# A minibinder against a YwqK family antitoxin

The target was a YwqK family antitoxin from an Empedobacter toxin-antitoxin system. Its binding site spread across β-strands and their connecting loops, mixing aromatic side chains with charged ones.

Target sequence: MSKYFLFLLLICSETFVFSQFQNKQLFEEVKRYENGKIKTIIGLNEYDKREGITYEYFPNGLLFRETSYVNDKKEGMEITYFPNSVIESRGLFINDLAEGAFQYFYKNGKPFATLVFQNNLLVTAKDCYTSKGEIVYCGPINNGNGVFLKYDKKGNLISKDYYKNGVFQRSEHVEVNLKK

Starting binder, 74 residues: MKRLLIELVDSTPDSDIYEITDLDTGESYYAAVNKLFKRGLSIAEVFLLYQDDLEPDDYEIVEERDNYVVLRRR

Structure prediction before any mutation:
Amino acid sequence: MSKYFLFLLLICSETFVFSQFQNKQLFEEVKRYENGKIKTIIGLNEYDKREGITYEYFPNGLLFRETSYVNDKKEGMEITYFPNSVIESRGLFINDLAEGAFQYFYKNGKPFATLVFQNNLLVTAKDCYTSKGEIVYCGPINNGNGVFLKYDKKGNLISKDYYKNGVFQRSEHVEVNLKK
Amino acid sequence: MKRLLIELVDSTPDSDIYEITDLDTGESYYAAVNKLFKRGLSIAEVFLLYQDDLEPDDYEIVEERDNYVVLRRR
Repeated sequence: MSKYFLFLLLICSETFVFSQFQNKQLFEEVKRYENGKIKTIIGLNEYDKREGITYEYFPNGLLFRETSYVNDKKEGMEITYFPNSVIESRGLFINDLAEGAFQYFYKNGKPFATLVFQNNLLVTAKDCYTSKGEIVYCGPINNGNGVFLKYDKKGNLISKDYYKNGVFQRSEHVEVNLKK
Repeated sequence: MKRLLIELVDSTPDSDIYEITDLDTGESYYAAVNKLFKRGLSIAEVFLLYQDDLEPDDYEIVEERDNYVVLRRR
């Protein structure tokens, strides 16, 4: 085969793969709560697979989540919202797997934590804060092993999440005195 | 709000959806709680300690079950 023939095949192959990543959304499926308000709007392609953005709503009609799909797999950004329309979380999916930094926020818009994923597995946590904006220690979690620490709004430790090889194992509750 | 019902009303793969109802007025609102952050905590702990919506010193727990809690303002 000539050098130019192989080059054309590579170009055509890349164009074909690029076209598959840009499947057209042709239909929408709407699901509703029992109160009649929209719960989910699902974009679908010609193969009845999720394509484009799926929207999910609170029962009162406010937006809760936007998720990008290609051919039934999460591909691109996912964004969640508090009922006040402030971003609650955002992060990237590649082939249904969480990849890279996921940013999480408090309802007041201040940062809460950043969790870093690789192939859907937790790697580490960074940039952890109280809702008042005070820096807190995320915990000793490295290469998917260790502990993620969770705090109340005053900065008191309330629980520990244990991880092994990027997989959640268990939570340890730290004693908290809620008066009855 | 004098008495609150916090009730699990829906669940997605990564979040639980709660309805918070003022039992005196019947008005309600919603909250989503990421399961990654709520695990290991009761509903009361999520809303009184972790979430920034309610002050723990202002409320007492009247009743608590797996899928709801009733709070009353002190």

All structures and binding outcomes here were computed, not measured. Each trial mutated the best design so far, called the reference, and was compared with it.

## The binder's third strand, loops and helix

Trial 1 combined Y30→W and N34→G in the third strand, and predicted binding was impaired. W30 kept the tyrosine's packing on target P59 and N60 but missed F58. G34 gained a backbone hydrogen bond to target E88, but glycine's flexibility may have loosened the strand.

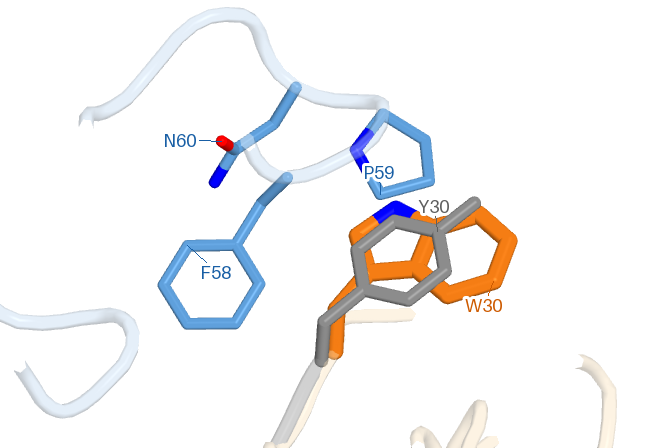
Y30→W beside target F58, P59 and N60, with the old side chain gray, the new one orange and target residues blue. In every panel, a dashed line is a polar contact in that particular model; the text goes by what most predictions agree on, which may be fewer bonds.

Scoring trial 2, with L36→R, L49→F and D57→G, suggested poorer binding. Loop residue 36 moved from target L115 to F117, bringing charge to a greasy surface. In the helix, F49 reached target I158 but gave up V176, L178 and a backbone hydrogen bond with K153. G57 made no lasting contact.

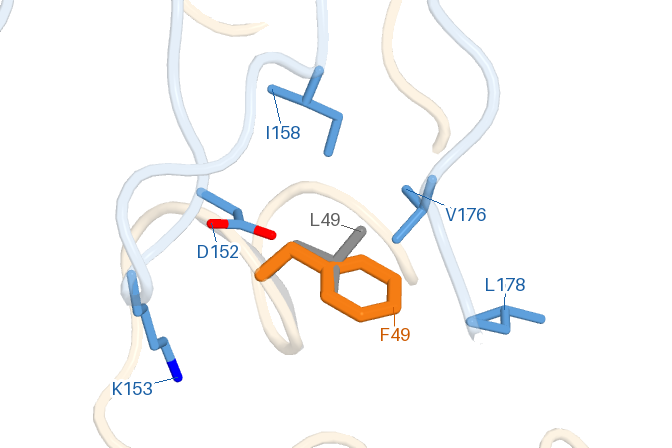
L49→F among target D152, K153, I158, V176 and L178.

In trial 3, F37→L, E55→W and E60→W lowered the computed affinity. The phenylalanine in the loop had packed against target Y104, F112 and F148, and leucine kept only F112 of these. W55 found no steady partner, while W60 spread along target residues 177–180. Binder R39 also lost its salt bridge to target D161.

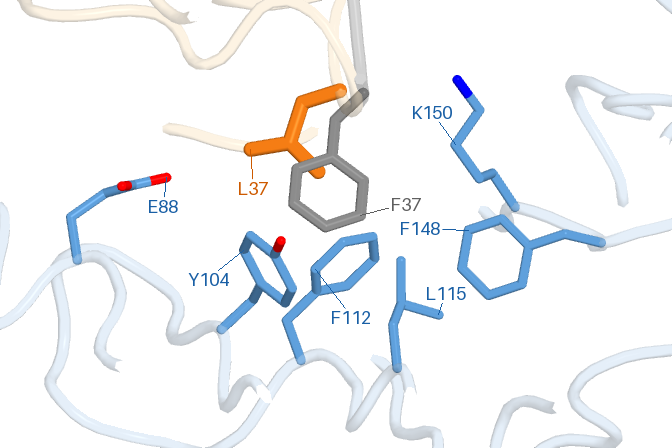
F37→L near target Y104, F112, F148 and K150.

Trial 4 paired E45→S with L54→I, and modelled binding was judged far worse. Serine was too short to retain the helix glutamate's hydrogen bond and packing with target H173. I54 preserved its backbone bond to target K153, making position 45 the likelier cause.

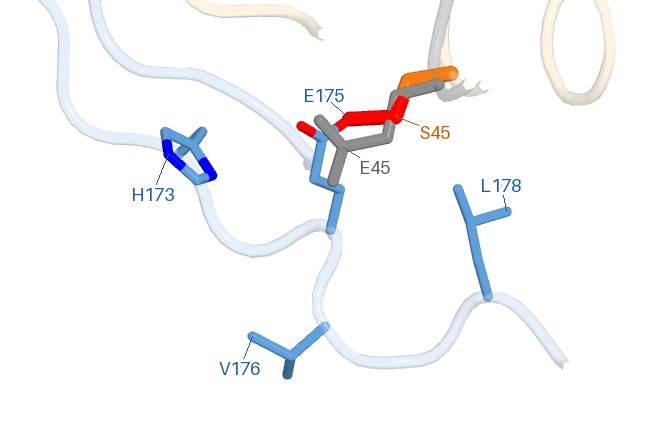
E45→S beside target H173, E175, V176 and L178.

The affinity predicted for trial 5, F37→P with E60→W, roughly equalled the reference's, which stayed in place. The binder shifted, setting P37 against target A98, F102 and F117, and W60 against E175 and L178. New polar contacts from binder D14 and S15 may have offset the loss of the old aromatic packing.

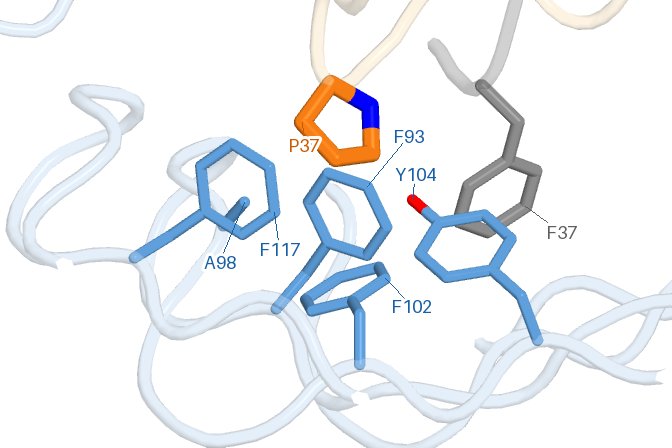
F37→P near target A98, F102, Y104 and F117, with the old binder laid onto the new pose.

Trial 6 brought F37→A, D52→E and E60→V, and predicted binding was severely impaired. A37 kept a backbone bond to target K150 but lost the aromatic packing, with no shift in pose to compensate. E52 traded a salt bridge with target K153 for contacts with N108 and S131, while V60 lay against K179 and K180.

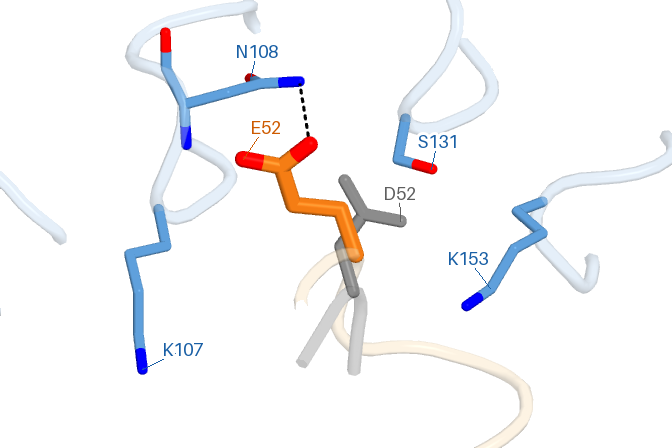
D52→E near target K107, N108, S131 and K153.

Scoring F37→Y and E55→D in trial 7 pointed to weaker binding. Y37 hydrogen-bonded to the backbone of target F105 and packed on E88 and F112, but left Y104 and F148, perhaps a poor exchange. Residue 55 only grazed target K153 either way.

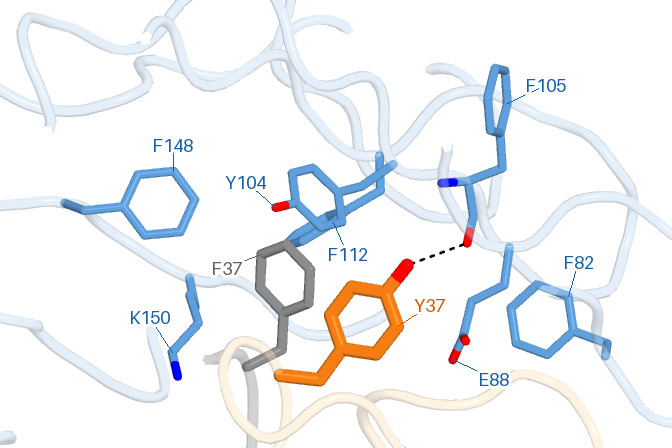
F37→Y among target E88, Y104, F105, F112 and F148.

## Around the target's F58 and F64

With A32→M and Y50→I in trial 8, computed affinity improved, and this design became the reference. In the third strand, M32 kept target F58 and F64 and reached on to E88. In the helix, I50 left target F112 for I158 and made a backbone bond to S131.

Either mutation could have been responsible, and their neighbors rearranged too. Binder N34 now hydrogen-bonded to target E88. L36 took over the target's Y104, F112 and F148 patch and the backbone bond to K150, leaving F37 with only F112.

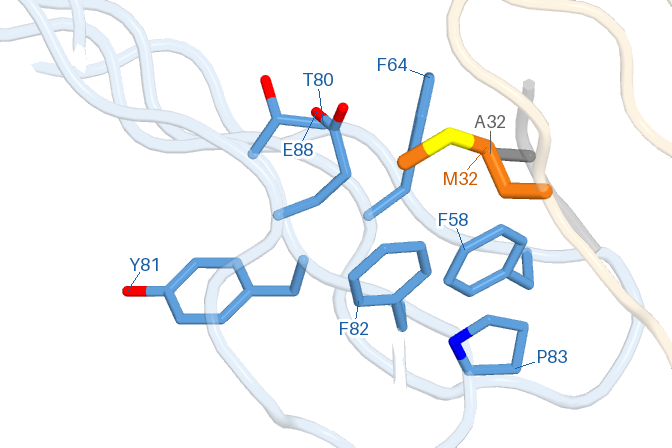
A32→M beside target F58, F64, F82 and E88.

Trial 9 introduced M32→A and F37→G, and predicted binding was judged much worse. A32 still touched target F58 and F64, but not E88. G37 lost target F112 and paired with the backbone of F168 as the pose shifted, and binder N34 lost its bond to E88. Glycine may have left the loop too pliable.

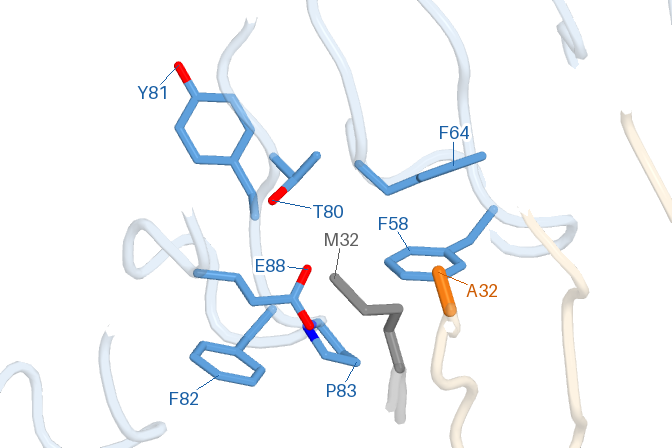
M32→A beside target F58, F64 and E88.

The modelled affinity from Y30→L, M32→W and D52→L in trial 10 trailed far behind the reference. L30 let go of target P59 and N60, and the bulky W32 kept F58 and F64 but lost E88. L52 could not sustain the aspartate's salt bridge, which in this reference went to target K132.

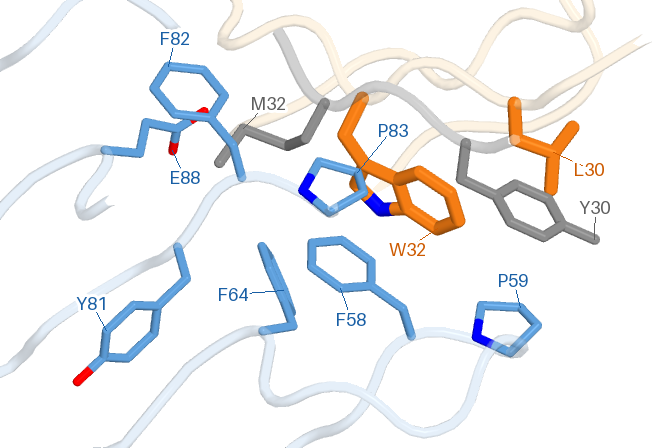
M32→W and Y30→L near target F58, P59, F64 and E88.

## The loop at position 36 and the helix

Binding was predicted to be impaired in trial 11, with N34→H, L36→F and F37→T. H34 hydrogen-bonded to target E88 and S89, and T37 stayed on F112. F36 lost F112 while keeping the leucine's other partners, so the ring may have fitted less well, though the contacts changed little overall.

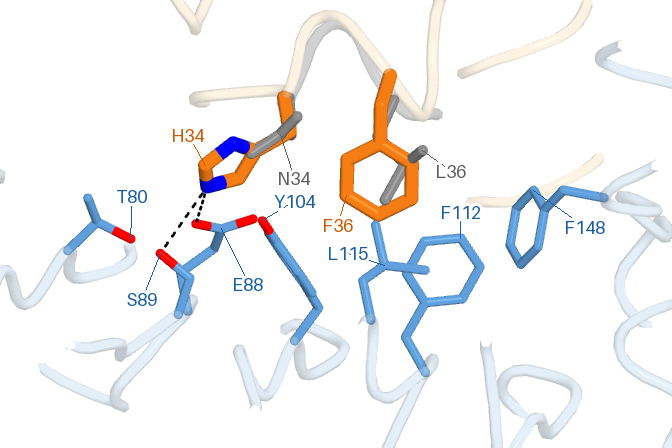
L36→F and N34→H among target E88, S89, Y104, F112, L115 and F148.

Scoring trial 12, E7→V with L36→R, suggested much poorer binding. Position 7 had no steady target contact in either form. R36 hydrogen-bonded to target Y163 and lay on L115 and F117, abandoning Y104, F112 and F148. Binder F37 moved back onto Y104 and F148, apparently without making up for the leucine.

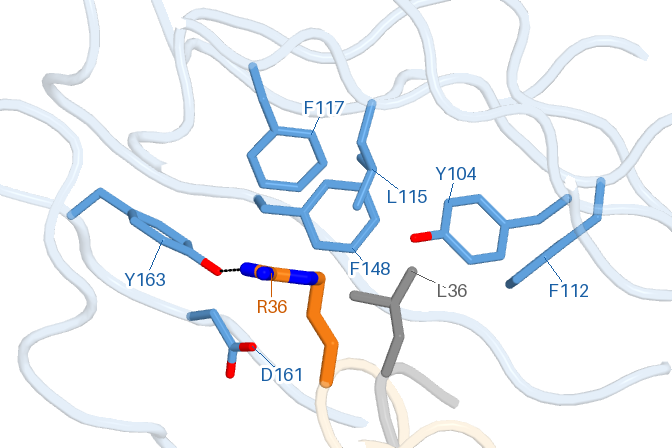
L36→R near target Y104, F112, L115, F117, F148 and Y163.

In trial 13, A44→V and Q51→S sent the computed affinity sharply down. V44 gained packing on target L178, and S51 kept the backbone bond to K153, so these contacts did not explain the drop. Elsewhere, binder L48 lost target L178 and L36 lost F112 and F148, possibly because valine nudged the helix.

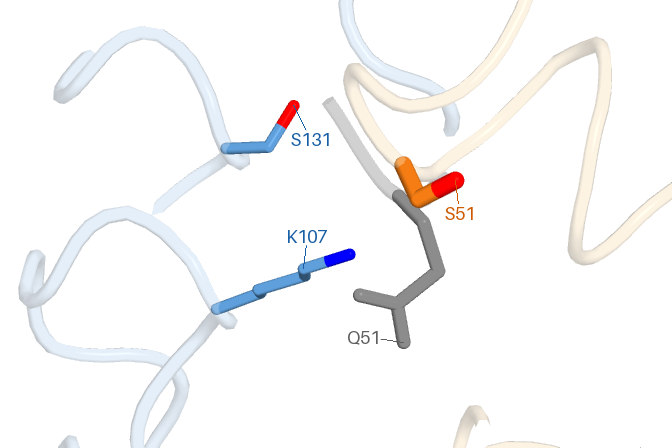
Q51→S near target K107 and S131.

Trial 14 carried L36→M and L48→A, and its predicted binding was judged worse. Though hydrophobic, M36 slid from the aromatic patch to lie on target L115 and F117, suggesting that shape mattered here too. In the helix, A48 lost both the packing on target L178 and the backbone bond to K153.

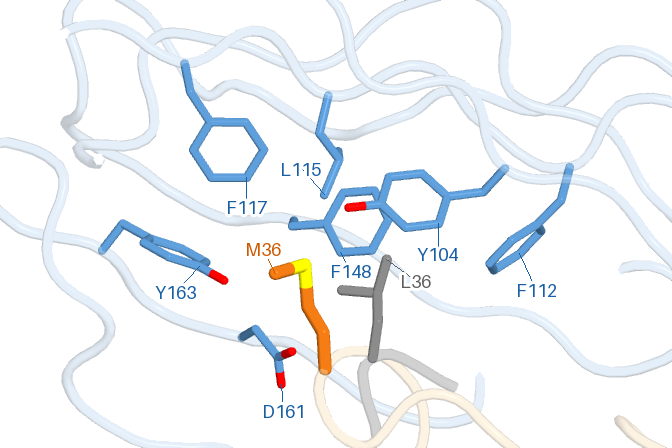
L36→M near target Y104, F112, L115, F117 and F148.

## The third strand and its surroundings

The affinity predicted for N34→A, alone in trial 15, fell far short of the reference's. Asparagine had hydrogen-bonded to target E88 and packed on E88 and Y104, whereas alanine only brushed E88. Binder D10 and D14 also lost their salt bridges to target K39 and R65, so N34 probably helped seat the whole sheet.

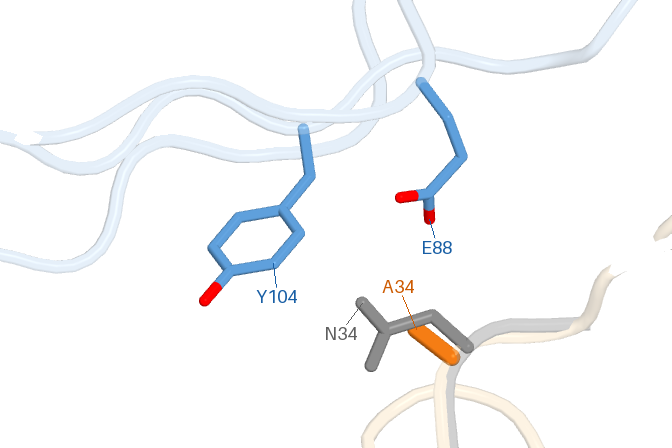
N34→A beside target E88 and Y104.

Trial 16 joined Y30→L with M32→P, and modelled binding was impaired. L30 held target P59 but not N60, and P32 held F58 and F64 but not E88. Proline lacks a backbone NH and may have distorted the strand.

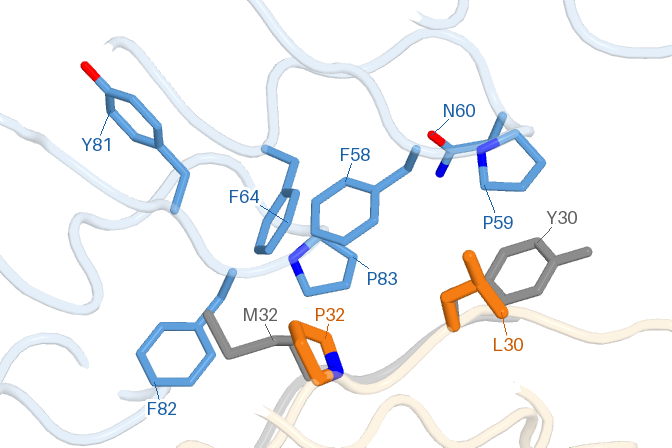
M32→P and Y30→L near target F58, P59, N60 and F64.

Scoring M32→A, F37→K and Q51→D in trial 17 suggested better binding, and all three were carried forward. A32 gave up target E88, as it had in trial 9. K37 still packed on target F112 and added a hydrogen bond to the F105 backbone, a role suited to lysine's greasy stem and polar tip. D51 kept its backbone bond to target K153 and added a bond to the K107 backbone. These new bonds plausibly helped, though no mutation was tested separately.

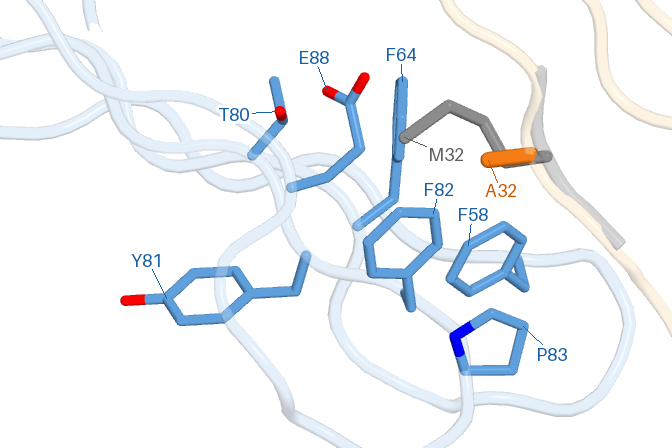
M32→A near target F58, F64, F82 and E88.

With A32→V alone in trial 18, computed affinity improved over the reference, and the valine was kept. It retained target F58 and F64 and added F82. Valine suits β-strands, and its branches probably filled space that alanine had left open among the rings.

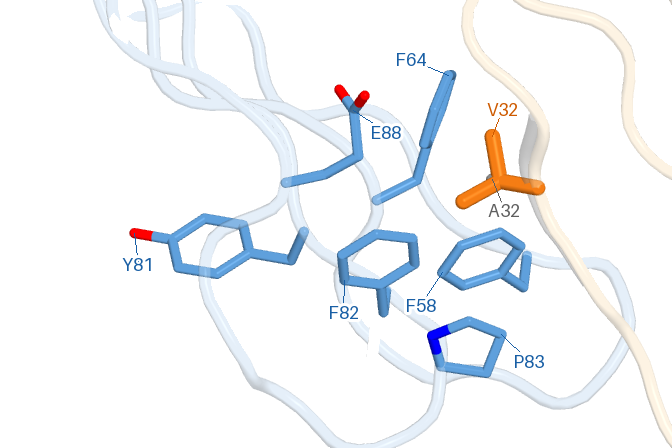
A32→V among target F58, F64 and F82.

## The interface as a whole

The design from trial 18 was the best overall, with a confidently modelled interface and far better predicted binding than the start. It carried A32→V, F37→K, Y50→I and Q51→D.

Final sequence: MKRLLIELVDSTPDSDIYEITDLDTGESYYAVVNKLKKRGLSIAEVFLLIDDDLEPDDYEIVEERDNYVVLRRR

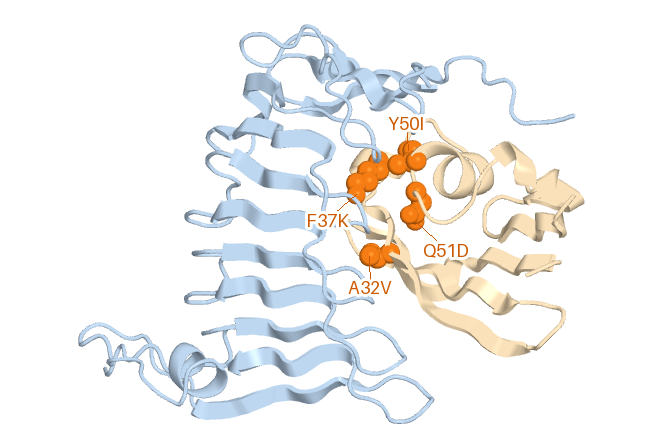
The final complex, with the target pale blue, the binder pale orange and side chains that differ from the start as orange spheres.

The predictions favored a binder that covered two aromatic patches. Target F58, F64 and F82 suited a compact hydrophobic residue at binder position 32, with valine beating alanine and Y30 resting nearby on target P59 and N60. Target Y104, F112, L115 and F148 suited leucine at 36. Between the patches, target E88 took a hydrogen bond from binder N34 and, in the final model, a salt bridge from K37. Only the changes at 32 and 34 were tested singly.

Along the helix, the favored design kept E45 on target H173 and hydrophobic L48, L49 and I50 on the surface around target I158 and L178. Binder D51, D52 and D53 supplied acidic side chains beside the target's lysine-rich loops, while R39 paired with target D161 and D10 with target K39.

The predictions argued most directly against alanine at 34. With less certainty, they disfavored replacing Y30 or L36, shortening E45 or L48, putting tryptophan or proline at 32, and trimming residue 37 to alanine or glycine.